The starting design is a nanobody that sits against its target, glutaredoxin, using all three CDRs and one face of its framework. Everything said here about binding comes from a calculation on a modelled interface, so neither structures nor outcomes are measured.

Target sequence: MTTTTLEKIQLQIAENPILLYMKGSPKLPSCGFSAQAVQALSACGERFAYVDILQNPDIRAELPKYANWPTFPQLWVDGELVGGCDIVIEMYQRGELQQLIKETADKYRSQPAEQQ

Starting nanobody: QVQLQESGGGLVQAGGSLRLSCATSTHLGRLSVMAWFRQAPGKEREFVAVLRWRGGSTDYANSVKNRFTISRDNAKNTVYLQMNSLKPEDTAVYYCAAGRYGGGYNVPGGNYNWGQGTQVTVSS

A model of the two together, with the target as the first chain:
Amino acid sequence: MTTTTLEKIQLQIAENPILLYMKGSPKLPSCGFSAQAVQALSACGERFAYVDILQNPDIRAELPKYANWPTFPQLWVDGELVGGCDIVIEMYQRGELQQLIKETADKYRSQPAEQQ
Amino acid sequence: QVQLQESGGGLVQAGGSLRLSCATSTHLGRLSVMAWFRQAPGKEREFVAVLRWRGGSTDYANSVKNRFTISRDNAKNTVYLQMNSLKPEDTAVYYCAAGRYGGGYNVPGGNYNWGQGTQVTVSS
């Protein structure tokens, strides 16, 4: 049985509490919008996952439809779309992104089912 | 690589309960996520529930929230789906799926492993 692209997206969003879909990687962003978004997200000081949609053309084609959001980057937090570059930057400038990211990271660190 | 085996499906009256099991061939601690999906006849497979290994948090589709519970038993390498207050629209083949090491920095289009499915039929 193969995983559809939609199922892959759903599983990625579920398994990664802080997930950035971007062009390129955090070390080598491939567009200015992805570079700005990842810079703001990185400045929040918590670990996050990313998907380089240039290396994942199936996800690049399908995620805009699933999200009802046509552009990249896309920041997903705790299973919900936060937004693209402009929203991420605006939230960072207001201190709202830092609070959201810290609260999310704390939530997943403090879960009692984290066992050895 | 990870082998998954669902069990516990069957026929049940509306309002009833079932517990599905998903046994894995590997220690649960090596998994990033375990999820349940379902497919009704003529429909696309849809998300039901997920258990994130890191932190142990869960999430559910709105249609099953507060009726279904995903849980785990590490000693048995098994994940469960407790389904309460069942409705005819819950009739489907239920599949478990697993991912490994998905929470890193790069999450490429992954290989998710799937079980063969177990039939749940809810009669009115």

Numbering runs sequentially along each chain, without an antibody scheme, and residues are the nanobody's unless assigned to the target.

Framework residues F37, R45, Y95 and W114 cover the target's N-terminus and first helix, with R45 forming a salt bridge to target E7. Further along that helix, target E15 takes hydrogen bonds from S32 and Y112 and rests against V33. In CDR2, R52 hydrogen-bonds to the backbone of target A14 and leans on target Y108. In CDR3, Y105 and V107 pair backbone to backbone with target Y50, which lies in a strand.

## Candidate 1: R52Y/G55Q/G103E

Predicted affinity decreases sharply with R52Y/G55Q/G103E, and the start remains the best design so far. The variant cannot be placed reliably, so its contacts are unknown. Of the original residues, R52 holds target A14, G55 only grazes the target's C-terminal region, and G103 in CDR3 has no steady partner. Losing the arginine is a plausible cause, though the changes are not separated.

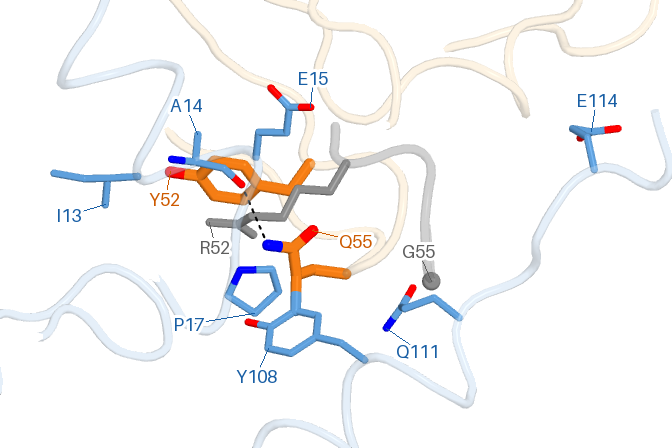
R52Y and G55Q near target A14, Y108 and Q111, with old side chains in gray, new ones in orange and target residues in blue. Here and below, any dashes link polar atoms that lie close in one sampled model; a bond that most other predictions lack is treated as absent in the text.

## Candidate 2: V33Q/G56E/G109F

V33Q/G56E/G109F is expected to hurt badly and yields no dependable model of the complex. It makes the CDR1 valine beside target E15 longer and polar, and adds side chains to two glycines that skim the target, G56 near its Q111 and G109 near its K8. Crowding or altered loop shape could be responsible.

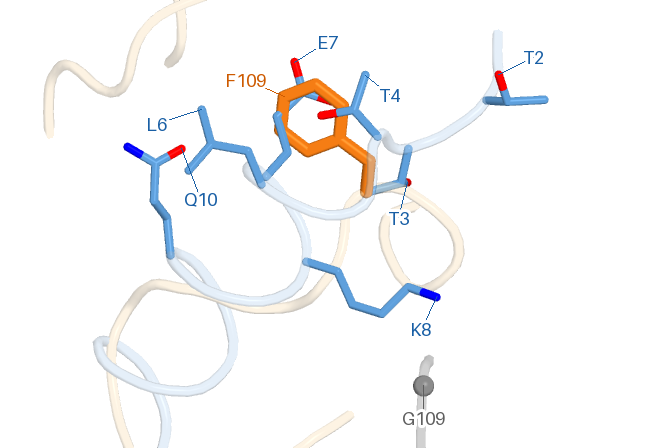
G109F, laid onto the earlier pose, with target T4, E7 and K8.

## Candidate 3: V107L

With V107L, predicted affinity is essentially unchanged, and the valine stays. Leucine preserves the CDR3 backbone pairing with target Y50 and reaches target A49 and V51, but the backbone hydrogen bond to target Q12 goes. The added hydrophobic contact may roughly offset that loss.

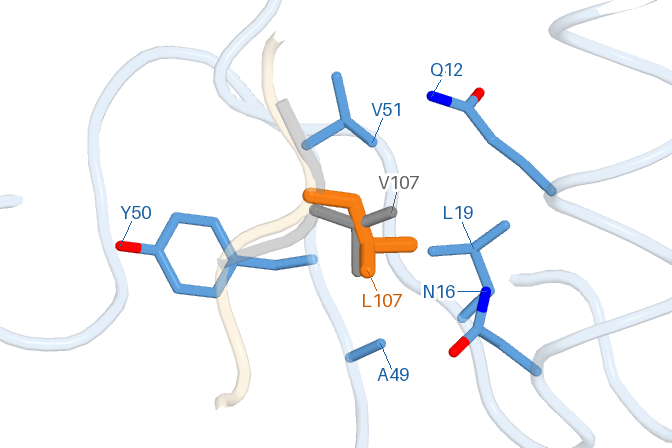
V107L among target Q12, A49, Y50 and V51.

## Candidate 4: V33H

V33H is predicted to diminish binding greatly. Valine lies against target E15, whereas the histidine variant has no trustworthy placement. This single change suggests that the space suits a compact, nonpolar side chain better than a polar ring.

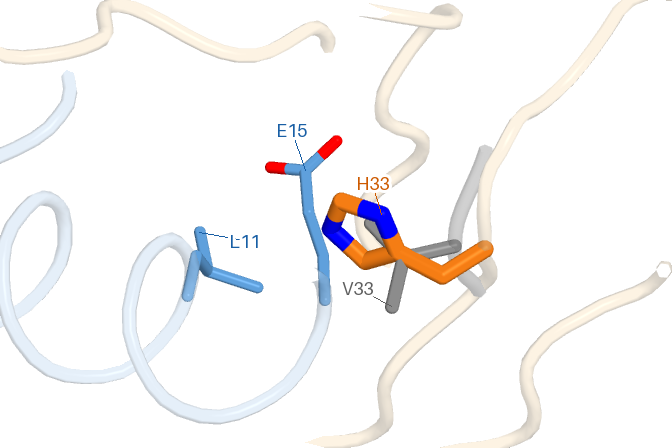
V33H, superposed on the earlier pose, beside target L11 and E15.

## Candidate 5: R52F/Y105E/Y112V

Combining R52F/Y105E/Y112V brings a large decrease in predicted affinity, and the binding mode becomes uncertain. The changes remove the side chains that hydrogen-bond to target A14 and E15, and put an acid where Y105 lies against target R47 and Y50. Any of these could contribute.

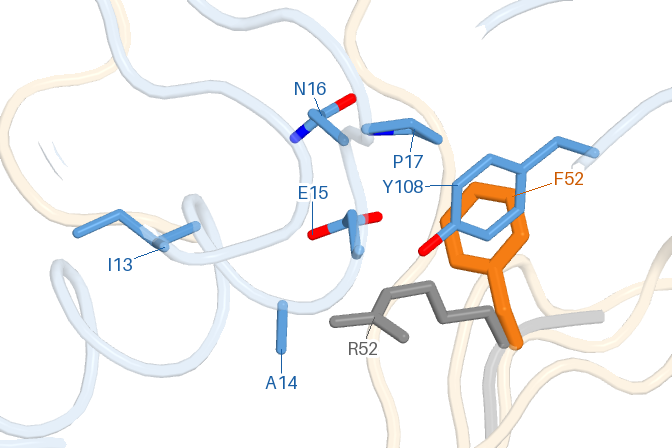
R52F, laid onto the earlier pose, near target A14, P17 and Y108.

## Candidate 6: Y112I

On its own, Y112I is expected to hurt severely. The CDR3 tyrosine lies across target K8 and L11 and hydrogen-bonds to target E15; with isoleucine, no convincing complex emerges. Isoleucine is shorter and has no hydroxyl, so the site probably needs reach and a hydrogen-bond donor as well as hydrophobic surface.

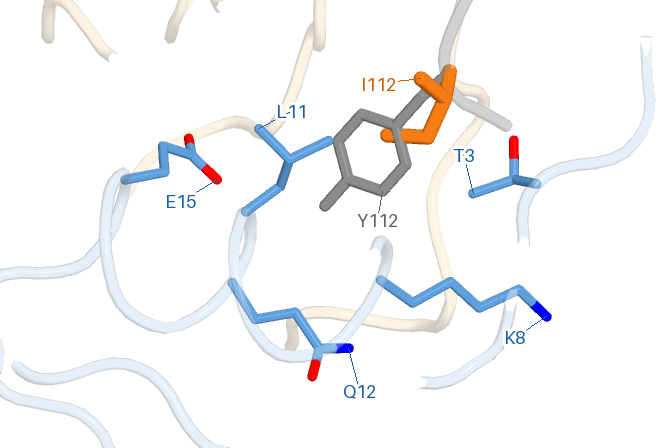
Y112I with target K8, L11 and E15.

## Candidate 7: S32L/R52F/S57N

S32L/R52F/S57N is predicted to diminish binding heavily. The original residues meet target E15, A14 and Q111, respectively, but the new model is too uncertain to show what replaces those contacts. Phenylalanine at 52 again accompanies a poor result, although the other changes may share the blame.

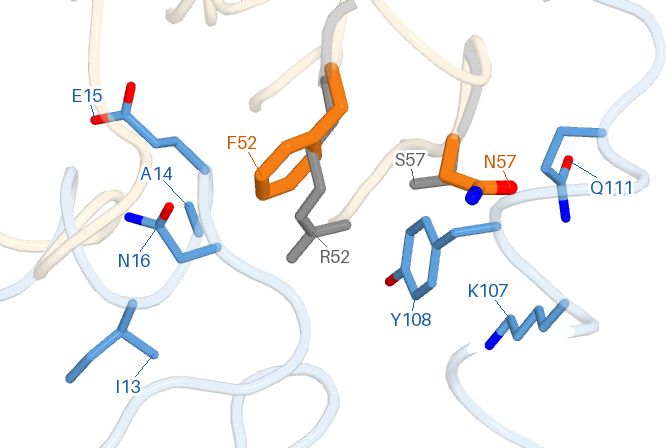
R52F and S57N, superposed on the earlier pose, near target A14, Y108 and Q111.

## Candidate 8: R52W

With R52W alone, predicted affinity decreases steeply, and the nanobody has no settled position. Arginine can run past target Y108 and offer a positively charged donor to the backbone of target A14, near the end of the helix. A broad, rigid ring probably cannot do the same, which also fits the earlier tyrosine and phenylalanine variants.

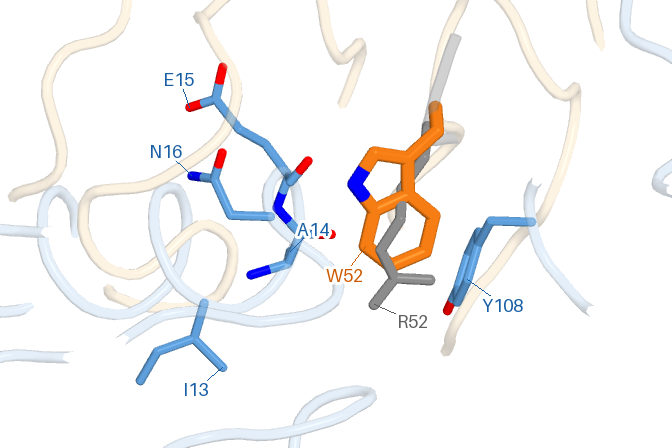
R52W, laid onto the earlier pose, beside target A14, E15 and Y108.

## Candidate 9: S32N/G55H/N106F

The set S32N/G55H/N106F is expected to hurt greatly. It alters the serine bonded to target E15, a peripheral CDR2 glycine and the CDR3 asparagine resting on target Y50. With every loop changed and no reliable structure, the cause is unresolved.

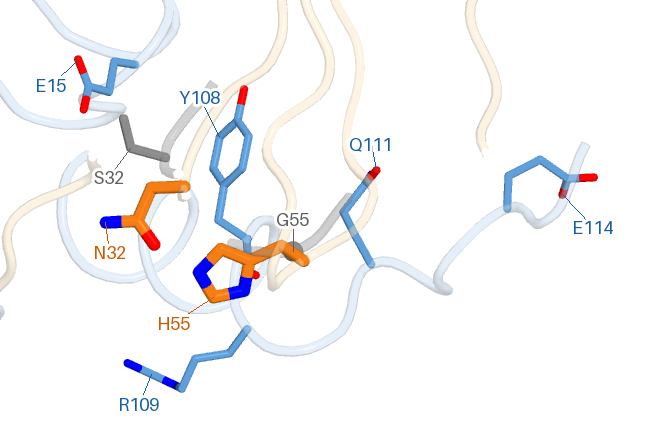
G55H and S32N with target E15, Y108 and Q111.

## Candidate 10: Y105M

Y105M is predicted to boost binding, and this becomes the best design so far. Methionine retains the backbone pairing with target Y50 while giving up the ring's contacts with target R47 and Y50. Those losses do not explain a gain, though a flexible side chain may let CDR3 settle more easily along the strand.

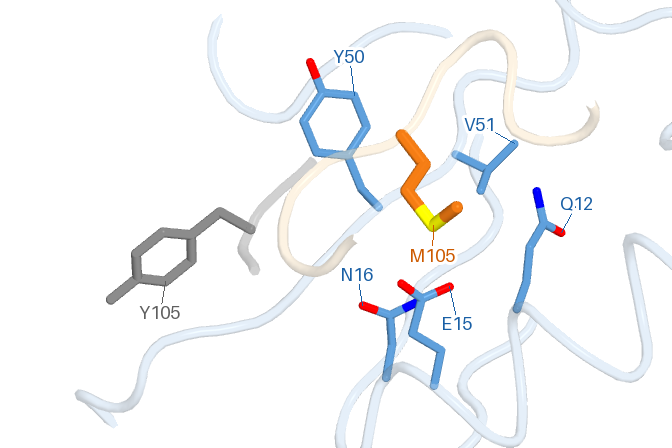
Y105M, with the old nanobody laid onto the new pose, near target Q12, N16 and Y50.

## Candidate 11: V33K

Adding V33K to the M105 design decreases predicted affinity drastically. Lysine might seem a natural partner for target E15, which the valine touches, yet no credible pose results. As with histidine, a larger polar group may simply not fit where S32 and Y112 already surround the glutamate.

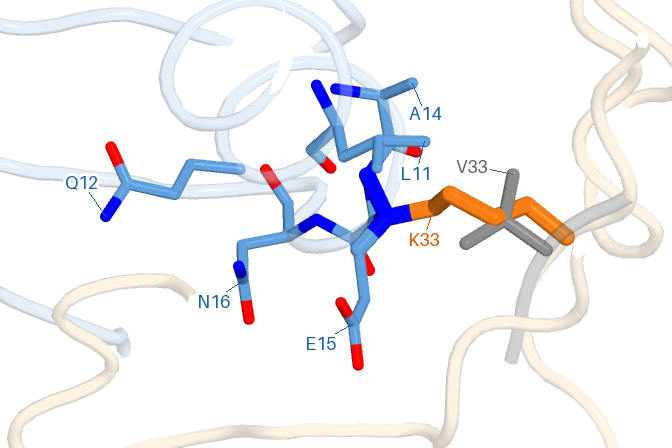
V33K near target L11, A14 and E15.

## Candidate 12: R54A

R54A is expected to hurt, so the arginine stays. In the best design so far, this CDR2 residue only brushes target Y108 and Q111, while alanine makes firmer contact with target Y108. The contacts do not account for the decline.

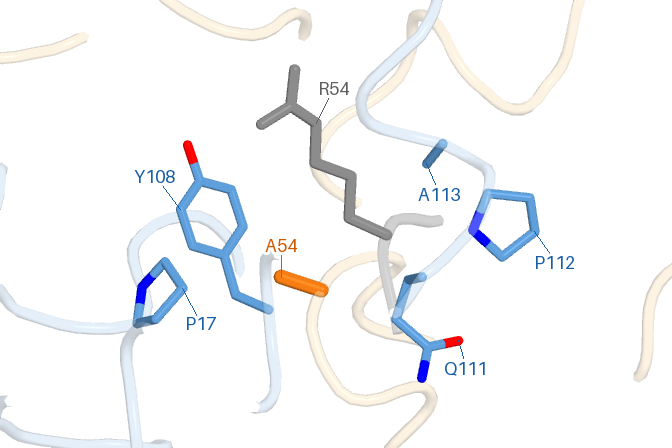
R54A beside target P17, Y108 and Q111.

## Candidate 13: S32G

Predicted affinity decreases with S32G. Serine both touches and hydrogen-bonds to target E15, whereas glycine hardly reaches it, and a new contact between S57 and target Y108 does not make up the difference. Position 32 seems to need a side chain against the glutamate, although glycine may also loosen CDR1.

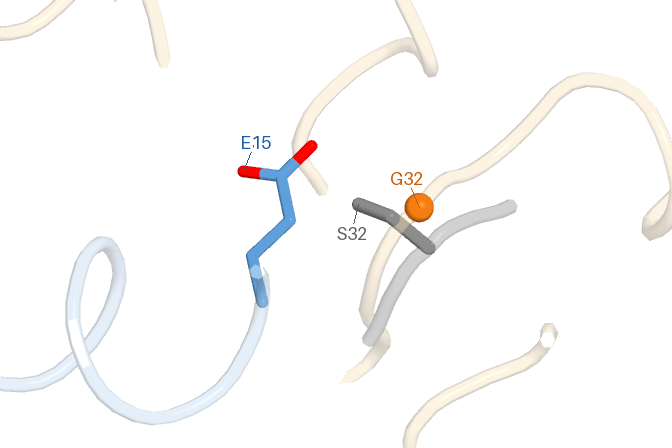
S32G next to target E15.

## Candidate 14: G29S/M105Y/P108K

Together, G29S/M105Y/P108K are predicted to diminish binding, and none is kept. Position 29 has no steady target contact before or after. The restored tyrosine regains target R47 and Y50, and K108 hydrogen-bonds to target Q55, where proline had only grazed target Q12. Since Y105M is favorable alone, reversing it probably contributes to the loss, despite the added contacts.

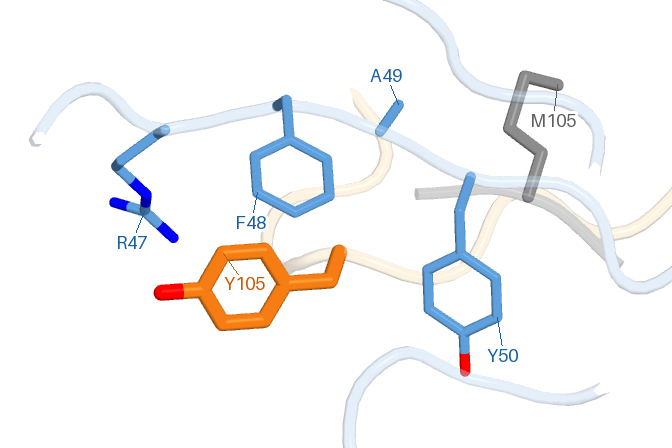
M105Y, with the old nanobody laid onto the new pose, alongside target R47, F48 and Y50.

## Candidate 15: R52H/G109R/Y112N

For R52H/G109R/Y112N, the decrease in predicted affinity is large, and the new contacts cannot be read reliably. In the M105 design, R52 forms a salt bridge to target D78 besides holding target A14, a job that a short, mostly neutral histidine is unlikely to do. The tyrosine spanning target L11 and E15 also goes, and a positive charge arrives near target K8. Each is a possible liability.

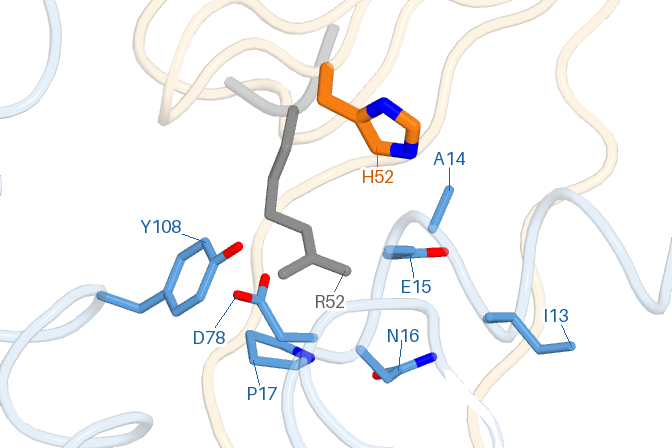
R52H among target A14, D78 and Y108.

## Candidate 16: S32W/R52K/P108G

S32W/R52K/P108G is expected to help, and all three changes join M105 in the best design so far. W32 lies against target E15 without serine's hydrogen bond. K52 still touches target A14 but loses the backbone hydrogen bond and the contacts with target D78 and Y108. G108 lightly skirts target Q12, Y50, V51 and N56.

Elsewhere, W53 now rests on target P17 and Y108, and V107 reaches target N16. The loops may be trading polar bonds for a closer fit, with lysine preserving a flexible positive side chain at 52. No single change can take the credit.

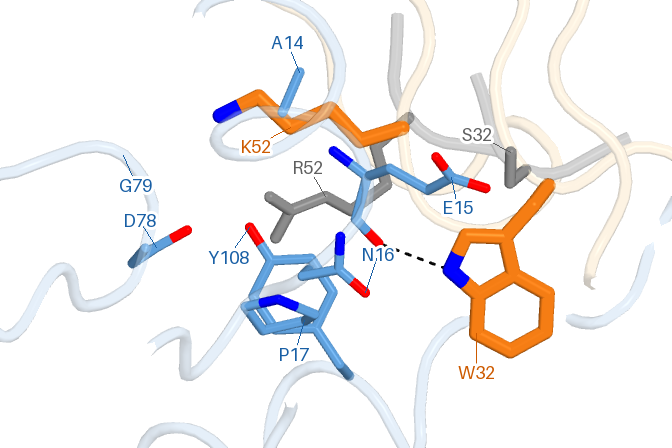
R52K and S32W with target A14, E15, P17 and D78.

## Candidate 17: S57A

S57A is predicted to diminish binding markedly, and serine is retained. This CDR2 residue makes only glancing contact either way, with target Q111 as serine and target Y108 as alanine. However, W53 loses its contact with target P17, so the hydroxyl may matter indirectly, by supporting the shape of the loop.

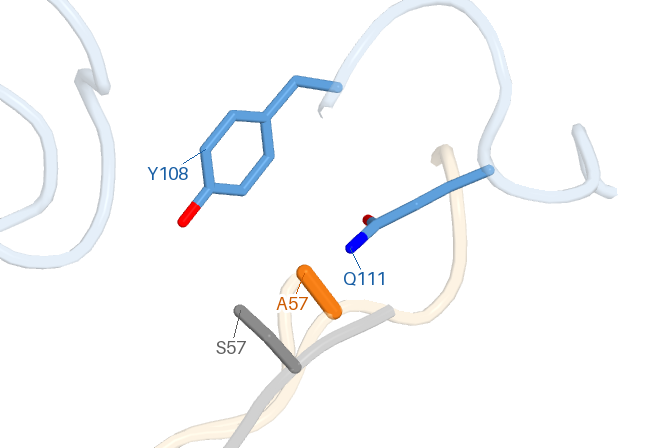
S57A near target Y108 and Q111.

## Candidate 18: G29A/G104D/G108D

Predicted affinity decreases greatly with G29A/G104D/G108D, which leaves no well-defined complex and is not kept. The glycines had made only faint contact, G29 with target Q115, G104 with target R47 and G108 around target Q12 and V51. The aspartates might restrict CDR3 or bring charge into a tight space, but their effects are not isolated.

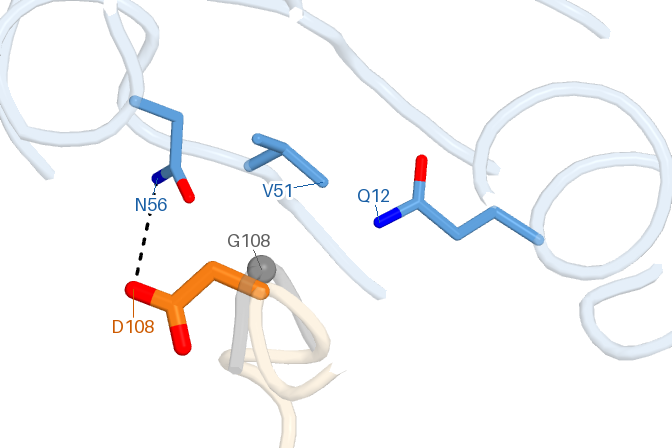
G108D with target Q12, V51 and N56.

## The resulting design

The best design overall is candidate 16, which carries S32W/R52K/Y105M/P108G relative to the start. Its predicted binding is far better than the starting design's, although confidence in the modelled interface is only moderate.

Final nanobody: QVQLQESGGGLVQAGGSLRLSCATSTHLGRLWVMAWFRQAPGKEREFVAVLKWRGGSTDYANSVKNRFTISRDNAKNTVYLQMNSLKPEDTAVYYCAAGRYGGGMNVGGGNYNWGQGTQVTVSS

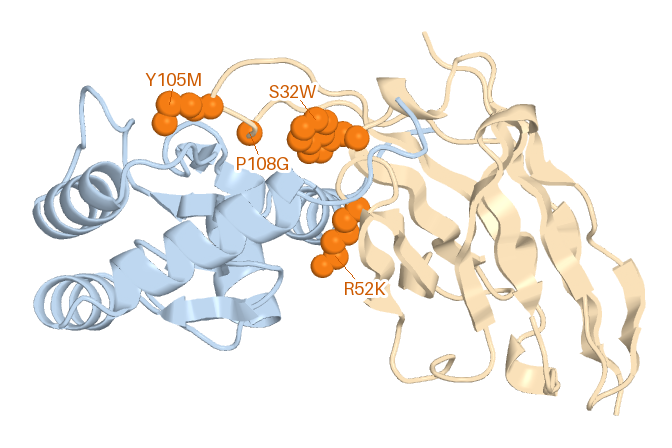
The whole final complex, with the target in pale blue, the nanobody in pale orange and the side chains that differ from the start as orange spheres.

## What this target wants

The predictions favor a binder that closely surrounds target E15. That means a compact valine at 33, a tyrosine at 112 to reach target L11 and bond to the glutamate, and a side chain at 32 that touches it, either serine or, in the final combination, tryptophan. Framework F37, R45, Y95 and W114 supply aromatic surface and a salt bridge around target M1 and E7, though no candidate tests them.

In CDR2, the favored arrangement has a long, flexible, positive residue at 52 beside target A14, W53 against target P17 and Y108, arginine at 54 and serine at 57. In CDR3, it keeps the backbone pairing with target Y50, with methionine preferred to tyrosine at 105 and either valine or leucine at 107.

The predictions argue against rings at 52, larger polar residues at 33, glycine at 32 and shorter side chains at 112. They also warn against trimming a residue just because it scarcely meets the target, since alanine at either 54 or 57 is expected to hurt.